Designing a minibinder for a bacterial site-specific integrase

The target, a bacterial site-specific integrase or one domain of it: MGGPRNSPRNGLATLIAYAAGLRAHELLTLARPDERPPDVRPARLEKFDGRPGTDYTVVGKGGLVRVVRIPDDLAARLEERRLDEPVRVSDREIRYQSRYDIAGGEAWSRSFSRASESALGWSRGAHGLRHSYAQERMAELQRGIRYDDALEVVSQELGHFRPGITREYLR

The starting binder, 68 residues long: QEEDEEDEDDERFFRDLRIAFALYDRAMEIQDILASGGLSSEEREELEAEREILHALWVEFADAVIDQ

This is the structural model for those sequences.
């Protein structure tokens, strides 16, 4: 009825997924930096260059914890929805401890994909948001660094294990 | 009737979302141009003014997406 598109939980999830390049399940794993240490993988200095915001961590594929950056305006809205206690959320048979009242996971992804195709003709659905992030960041970074270096930076921002995966997001 | 209201709500949501995305993308592009250097004082001032306007509109449309 009012669906995911008309609730604060879902509107916020969609904006954050776009602005920070998050996977659907990663929305369910957001944590403040002091609540969970990120992976020890060395981050490139250019990570998030040109994009101010508030840092969080998410748990990506393989259980890897990475830093993500959310625009301050959206981070403020996210913190308004901080839960007193984490809520257990199941997604694709995995249980997550969600710290925020925010949509995510396969339910959000499928609902967004159906609605965006119906309303806008978008064929890529929710995963298209990560493609858009990759393309925008590459354009931004390449003003200052070479393609291969930018590709590695965007790979780290998206939580890809290697830059080759990121290259597929640019097609 | 109820389906018609949902269709109008969906269309408004995605219209606002599309606008929010475009405003955000342009604001980030301007911020990157400003960081690159090579601008005259006048060019920098004009872009900074544009970015401030885009940011205010971004907040307005982002809030509409969230609060509707």
């Amino acid at each position: 009825m009012g669906g995911p598109r008309n609730s604060p939980r879902n509107g916020l999830a969609t904006l954050i997924a776009y602005a920070a390049g998050l996977r659907a399940h990663e929305l369910l794993t957001l944590a403040r930096p002091d609540e969970r240490p990120p992976d020890v993988r060395p981050a490139r200095l250019e990570k998030f260059d040109g994009r101010p915001g508030t840092d969080y961590t998410v748990v990506g594929k393989g259980g890897l914890v990475r830093v993500v950056r959310i625009p301050d305006d959206l981070a403020a809205r996210l913190e308004e929805r901080r839960l007193d206690e984490p809520v257990r959320v199941s997604d694709r048979e995995i249980r997550y401890q969600s710290r925020y009242d925010i949509a995510g996971g396969e339910a959000w992804s499928r609902s967004f994909s159906r609605a965006s195709e119906s309303a806008l003709g978008w064929s890529r659905g929710a995963h298209g948001l990560r493609h858009s992030y990759a393309q925008e960041r590459m354009a931004e970074l390449q003003r200052g660094i070479r393609y291969d270096d930018a590709l590695e930076v965007v790979s780290q921002e998206l939580g890809h294990f290697r830059p080759g995966i990121t290259r597929e997001y640019l097609r | 009737q109820e389906e018609d209201e949902e269709d109008e709500d969906d269309e408004r949501f995605f219209r606002d979302l599309r606008i929010a995305f475009a405003l955000y993308d342009r604001a980030m592009e301007i911020q990157d141009i400003l960081a690159s250097g090579g601008l005259s004082s006048e060019e920098r001032e004009e872009l900074e003014a544009e970015r401030e306007i885009l940011h205010a509109l971004w907040v307005e449309f982002a809030d509409a997406v969230i609060d509707q």

The site is mostly helical. Binder helix 1 runs past target R5, a largely nonpolar patch from F112 to L120, and Y18, then reaches the G50–P52 loop and the charged E136, E140 and R143. Helix 2 meets target P8, L12, L15, D73, L74 and R77. Every structure and every change in binding described here is computed, and none is measured. Each candidate makes replacements in the incumbent, the best design so far, and is compared with it.

1. Q: What does D10L do in helix 1? A: It is expected to help. The aspartate forms a salt bridge with target R5. Leucine gives that up but still lies against R5 and adds target A115 and A119, so nonpolar contact seems worth more here than the charge pair. This candidate becomes the incumbent.

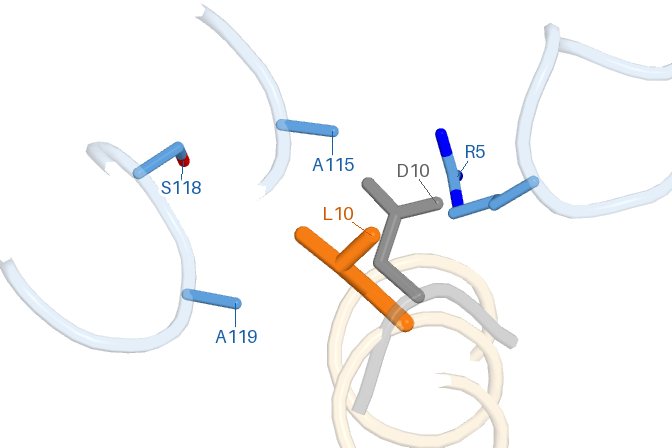
D10L beside target R5, A115, S118 and A119, with the old side chain gray, the new one orange and target residues blue. In every panel, a dashed line is a polar contact in that particular model; the description keeps to bonds found in a majority of the models.

2. Q: What about L10K+F14Q+R18K, all in helix 1? A: This is expected to hurt badly. Binder L10 had touched target R5, A115 and A119, binder F14 the patch from F112 to L120, and binder R18 target L120. The binder now sits differently, and none of the new side chains keeps a lasting contact. Polar groups probably suit this patch poorly, though no single replacement can be blamed.

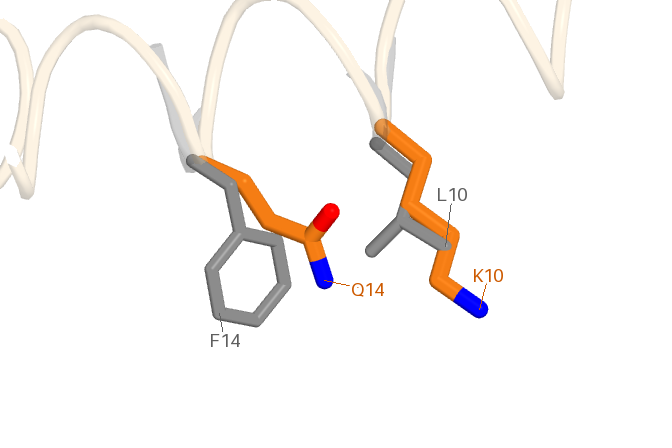
F14Q and L10K, with the old binder laid onto the new pose.

3. Q: How does D63Y fare in helix 2? A: It is expected to hurt. The aspartate pairs with target R77, whereas tyrosine finds no stable partner and the binder docks differently. The salt bridge may help position this helix.

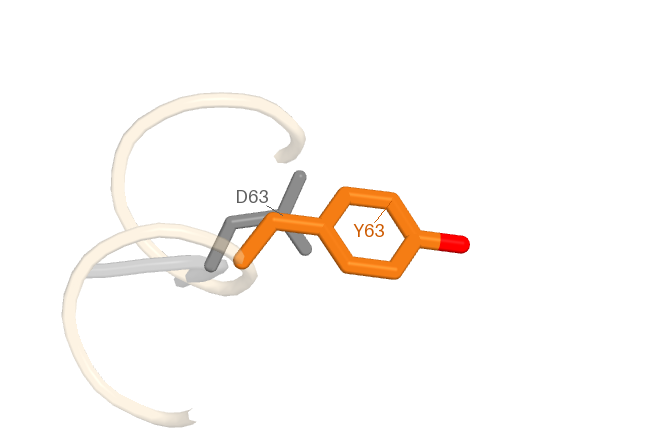
D63Y, with the old binder laid onto the new pose.

4. Q: What follows from F14P+D25S+D32T in helix 1? A: Little change is expected, and the incumbent stays. Proline keeps only target A119 of the phenylalanine's many partners. Serine loses a hydrogen bond to target Y18 but removes a negative charge near E136. Threonine still touches target E140 and R143, without the salt bridge to R143. Losses and gains may cancel, but the contacts do not explain why a proline in this helix costs so little.

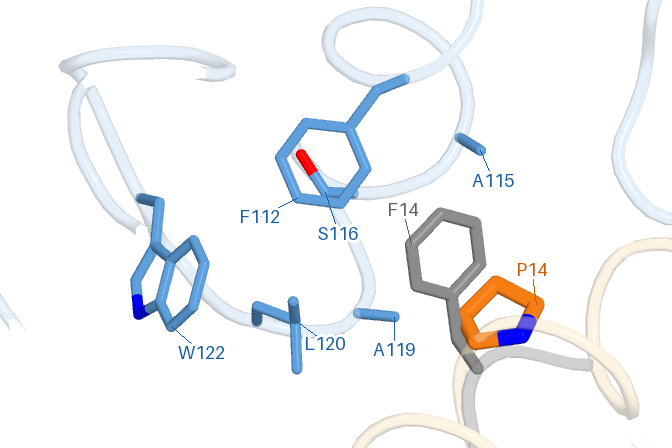
F14P with target F112, A115, S116, A119, L120 and W122.

5. Q: And D25R, in the same helix? A: This one is expected to help. The aspartate hydrogen-bonds to target Y18 but lies close to E136, another acid. With arginine the binder shifts, and the new side chain rests against target R51. Relief of the acid–acid repulsion is a plausible cause, although one like-charge pair replaces another. D25R is carried forward.

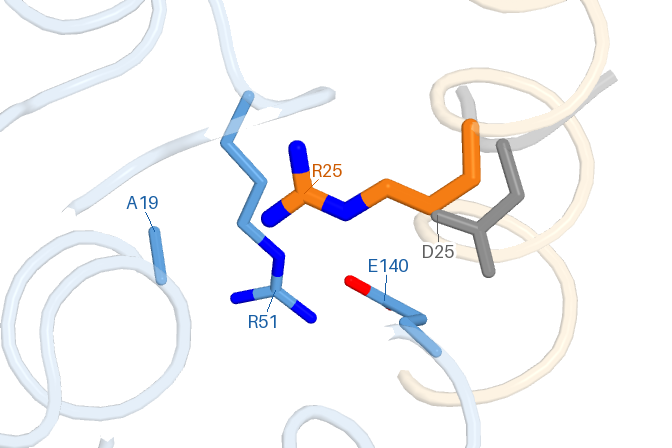
D25R with target A19, R51 and E140, the old binder laid onto the new pose.

6. Q: What comes of D16N+W58F+A62T, spread over both helices? A: Together they are expected to hurt. Binder position 16 has no lasting target contact either way. F58 still touches target L74 but lacks the ring NH with which tryptophan hydrogen-bonds to D73. T62 presses on target L15 and L74, which alanine only grazes, and the binder shifts. The lost hydrogen bond is a suspect, but it is not tested alone.

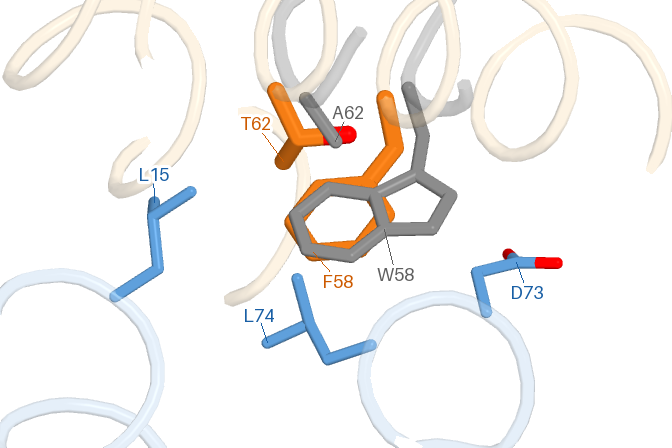
W58F and A62T with target L15, D73 and L74.

7. Q: What does F21M do midway along helix 1? A: It is expected to make no real difference, so it is not adopted. Phenylalanine covers target L15, Y18 and A19. In a shifted pose, methionine touches Y18 and L129, with a backbone hydrogen bond to Y18. A flexible nonpolar chain can apparently stand in for the ring.

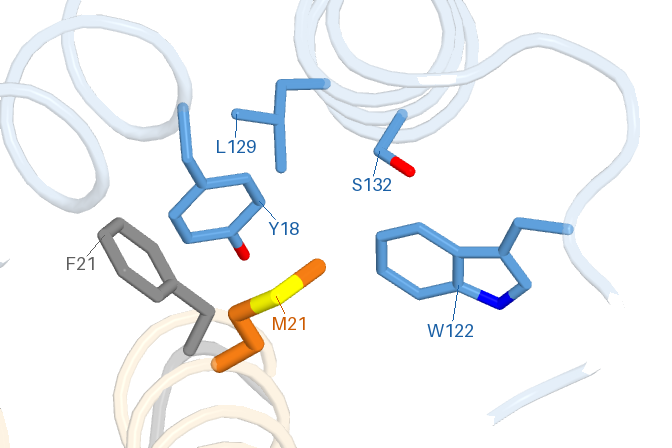
F21M with target Y18, W122, L129 and S132, the old binder laid onto the new pose.

8. Q: How about L17Y, one turn earlier? A: Expect it to hurt severely. Leucine rests against target Y18, but with tyrosine no reliable arrangement of the complex emerges. The larger ring with its polar hydroxyl may not fit this nonpolar stretch.

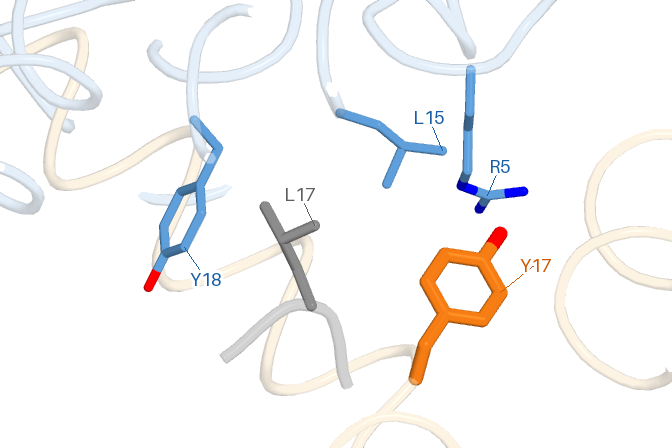
L17Y with target R5, L15 and Y18, the variant laid onto the earlier design's pose.

9. Q: What happens with F14L+H55F+I66M, across both helices? A: The trio is expected to hurt greatly. In the incumbent, binder F14 covers target F112, S116 and L120, binder H55 hydrogen-bonds to target D73, and binder I66 nestles among target P8, L12, L15 and R77. The candidate has no trustworthy placement. Phenylalanine cannot supply histidine's hydrogen bond, but the shape changes at 14 and 66 could matter too.

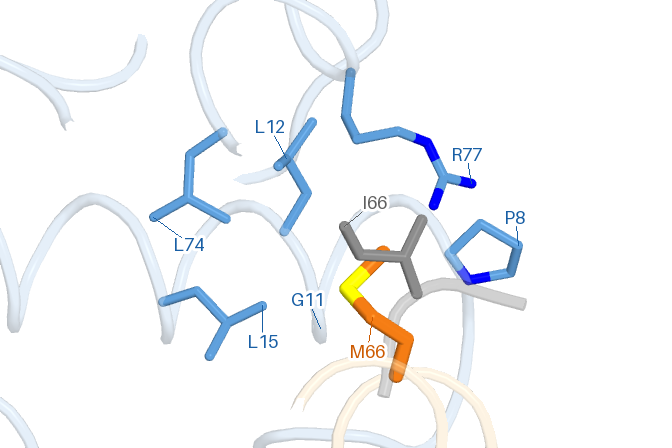
I66M with target P8, G11, L12, L15, L74 and R77, the variant laid onto the earlier design's pose.

10. Q: What does F21L give in helix 1? A: Leucine is expected to hurt. The binder shifts, and of phenylalanine's partners, target L15, Y18 and A19, only Y18 remains. Leucine makes the same backbone hydrogen bond as methionine but misses target L129, which suggests that this position needs reach as well as hydrophobicity.

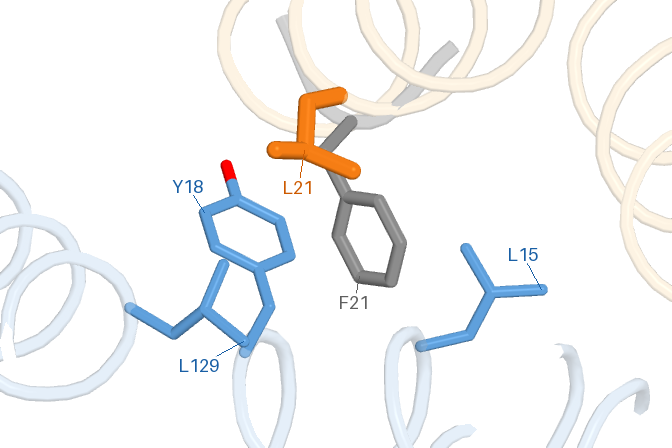
F21L with target L15, Y18 and L129, the old binder laid onto the new pose.

11. Q: What of M28E, farther along helix 1? A: It is expected to hurt a great deal. Methionine leans on target P52, while glutamate only brushes G50, R51 and P52 and forms no salt bridge with R51. The loop seems to prefer nonpolar contact to an added charge.

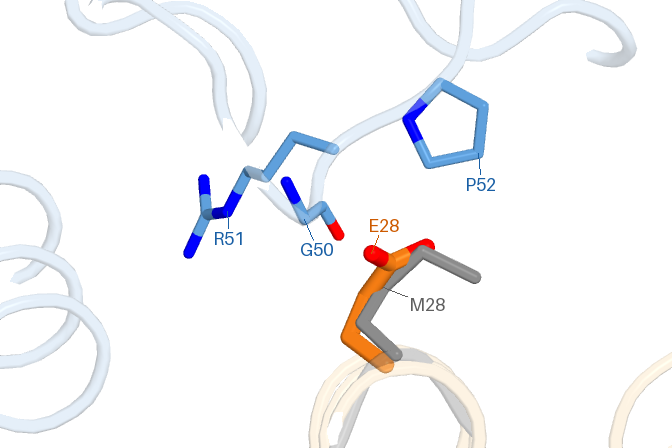
M28E with target G50, R51 and P52, the old binder laid onto the new pose.

12. Q: How does Y24F+Q31N+A62S, involving both helices, compare? A: The combination is expected to help. Binder Y24 touches only target P71, but without the hydroxyl, F24 also reaches Y18, A19 and R51. Glutamine at 31 has no lasting partner, while the shorter asparagine hydrogen-bonds to the backbone of target G50. Serine at 62, like alanine, just skims target L15 and L74. The first two look the likelier contributors, though neither is isolated, and all three enter the incumbent.

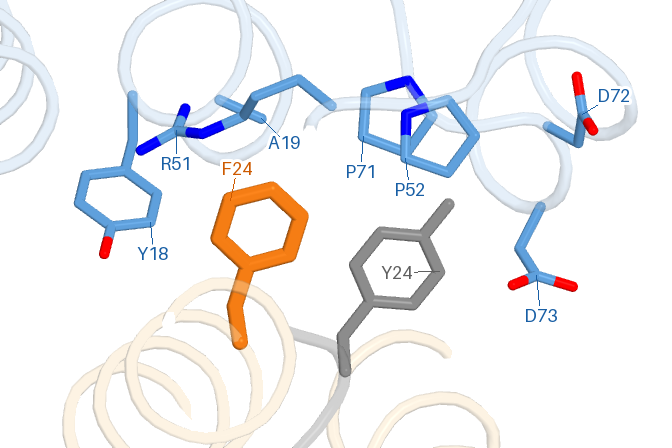
Y24F with target Y18, A19, R51, P52, P71, D72 and D73.

13. Q: What is the effect of I66Q, at the end of helix 2? A: It is expected to hurt sharply. Isoleucine sits among target P8, L12, L15 and R77, and with glutamine the binder cannot be placed with confidence. A polar amide is probably a poor match for this largely nonpolar pocket.

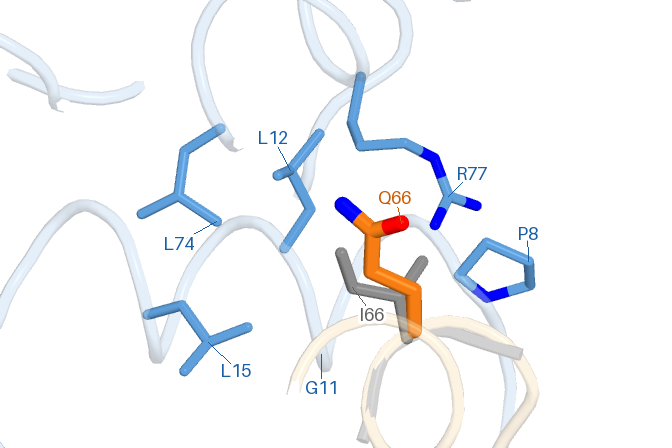
I66Q with target P8, G11, L12, L15, L74 and R77, the variant laid onto the earlier design's pose.

14. Q: Where does R25Y+H55R+W58I, touching both helices, lead? A: These replacements are expected to hurt heavily. In the present incumbent, binder R25 forms a salt bridge with target E136, while binder H55 and W58 both hydrogen-bond to target D73, and W58 also touches L74. No dependable pose is found for the candidate. Disturbing both polar anchors at once may be the cause, but the shares cannot be separated.

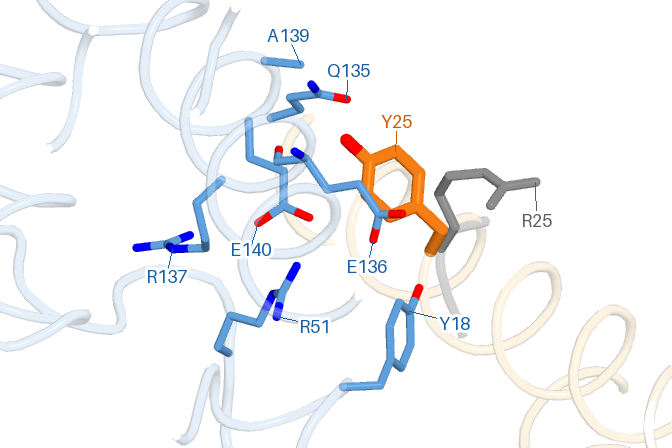
R25Y with target Y18, R51, E136 and E140, the variant laid onto the earlier design's pose.

15. Q: What about M28K in helix 1? A: Lysine is expected to hurt. Methionine now lies against target R51. Lysine keeps that contact and adds E140, but without a salt bridge, and it brings a positive charge beside an arginine. Together with M28E, this suggests that an uncharged side chain suits the position.

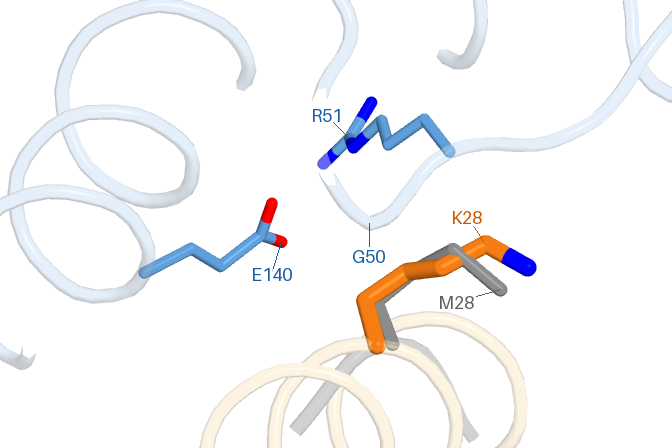
M28K with target G50, R51 and E140.

16. Q: What does E11R+F21M+D32A do along helix 1? A: The set is expected to help, and it is kept. Binder position 11 holds no steady contact before or after. M21 keeps phenylalanine's contacts with target Y18 and L129, including the backbone hydrogen bond, and adds W122. A32 loses the salt bridge to target R143 but stays against E140, removing an acid from beside an acid. F21M alone was neutral in an earlier incumbent, so the gain may come from the other replacements or from the combination.

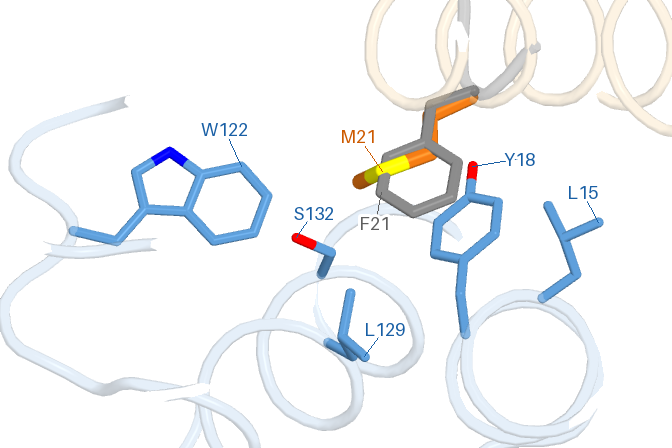
F21M with target L15, Y18, W122, L129 and S132.

The best design overall is candidate 16, which carries D10L+E11R+F21M+Y24F+D25R+Q31N+D32A+A62S. It is predicted to bind far better than the start, with a confidently modelled interface.

Its sequence: QEEDEEDEDLRRFFRDLRIAMALFRRAMEINAILASGGLSSEEREELEAEREILHALWVEFSDAVIDQ

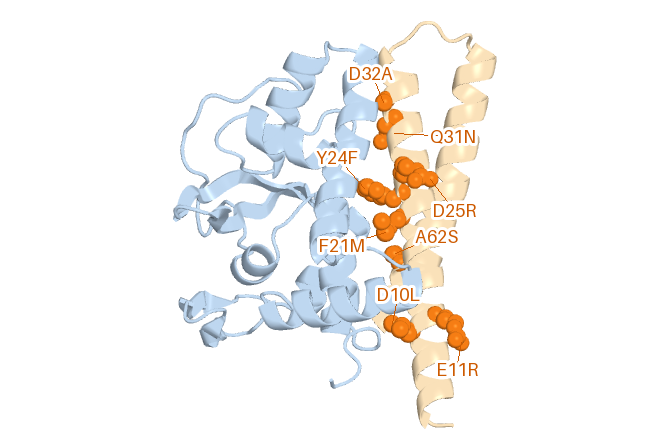
The whole final complex, with the target pale blue, the binder pale orange and side chains that differ from the start as orange spheres.

What does this target want from a binder? The predictions favor a nonpolar face on helix 1: L10 and F14 on the target's F112–L120 patch, L17 beside them, methionine or phenylalanine at 21 against target Y18, and F24 and M28 toward target P71 and R51. The evidence for F14 is mixed, since proline is tolerated in one combination. Near target E136, they favor arginine over aspartate at 25. Binder N31, bonded to target G50, and A32, beside target E140, have support only in combinations.

On helix 2, the predictions favor I66 in the pocket by target L12 and L15 and an acid at 63 for target R77. Less directly, they support H55 and W58 as hydrogen-bond partners for target D73. They advise against tyrosine at 17 or 63, leucine at 21, either charge at 28, glutamine at 66, and making 10 and 14 polar together.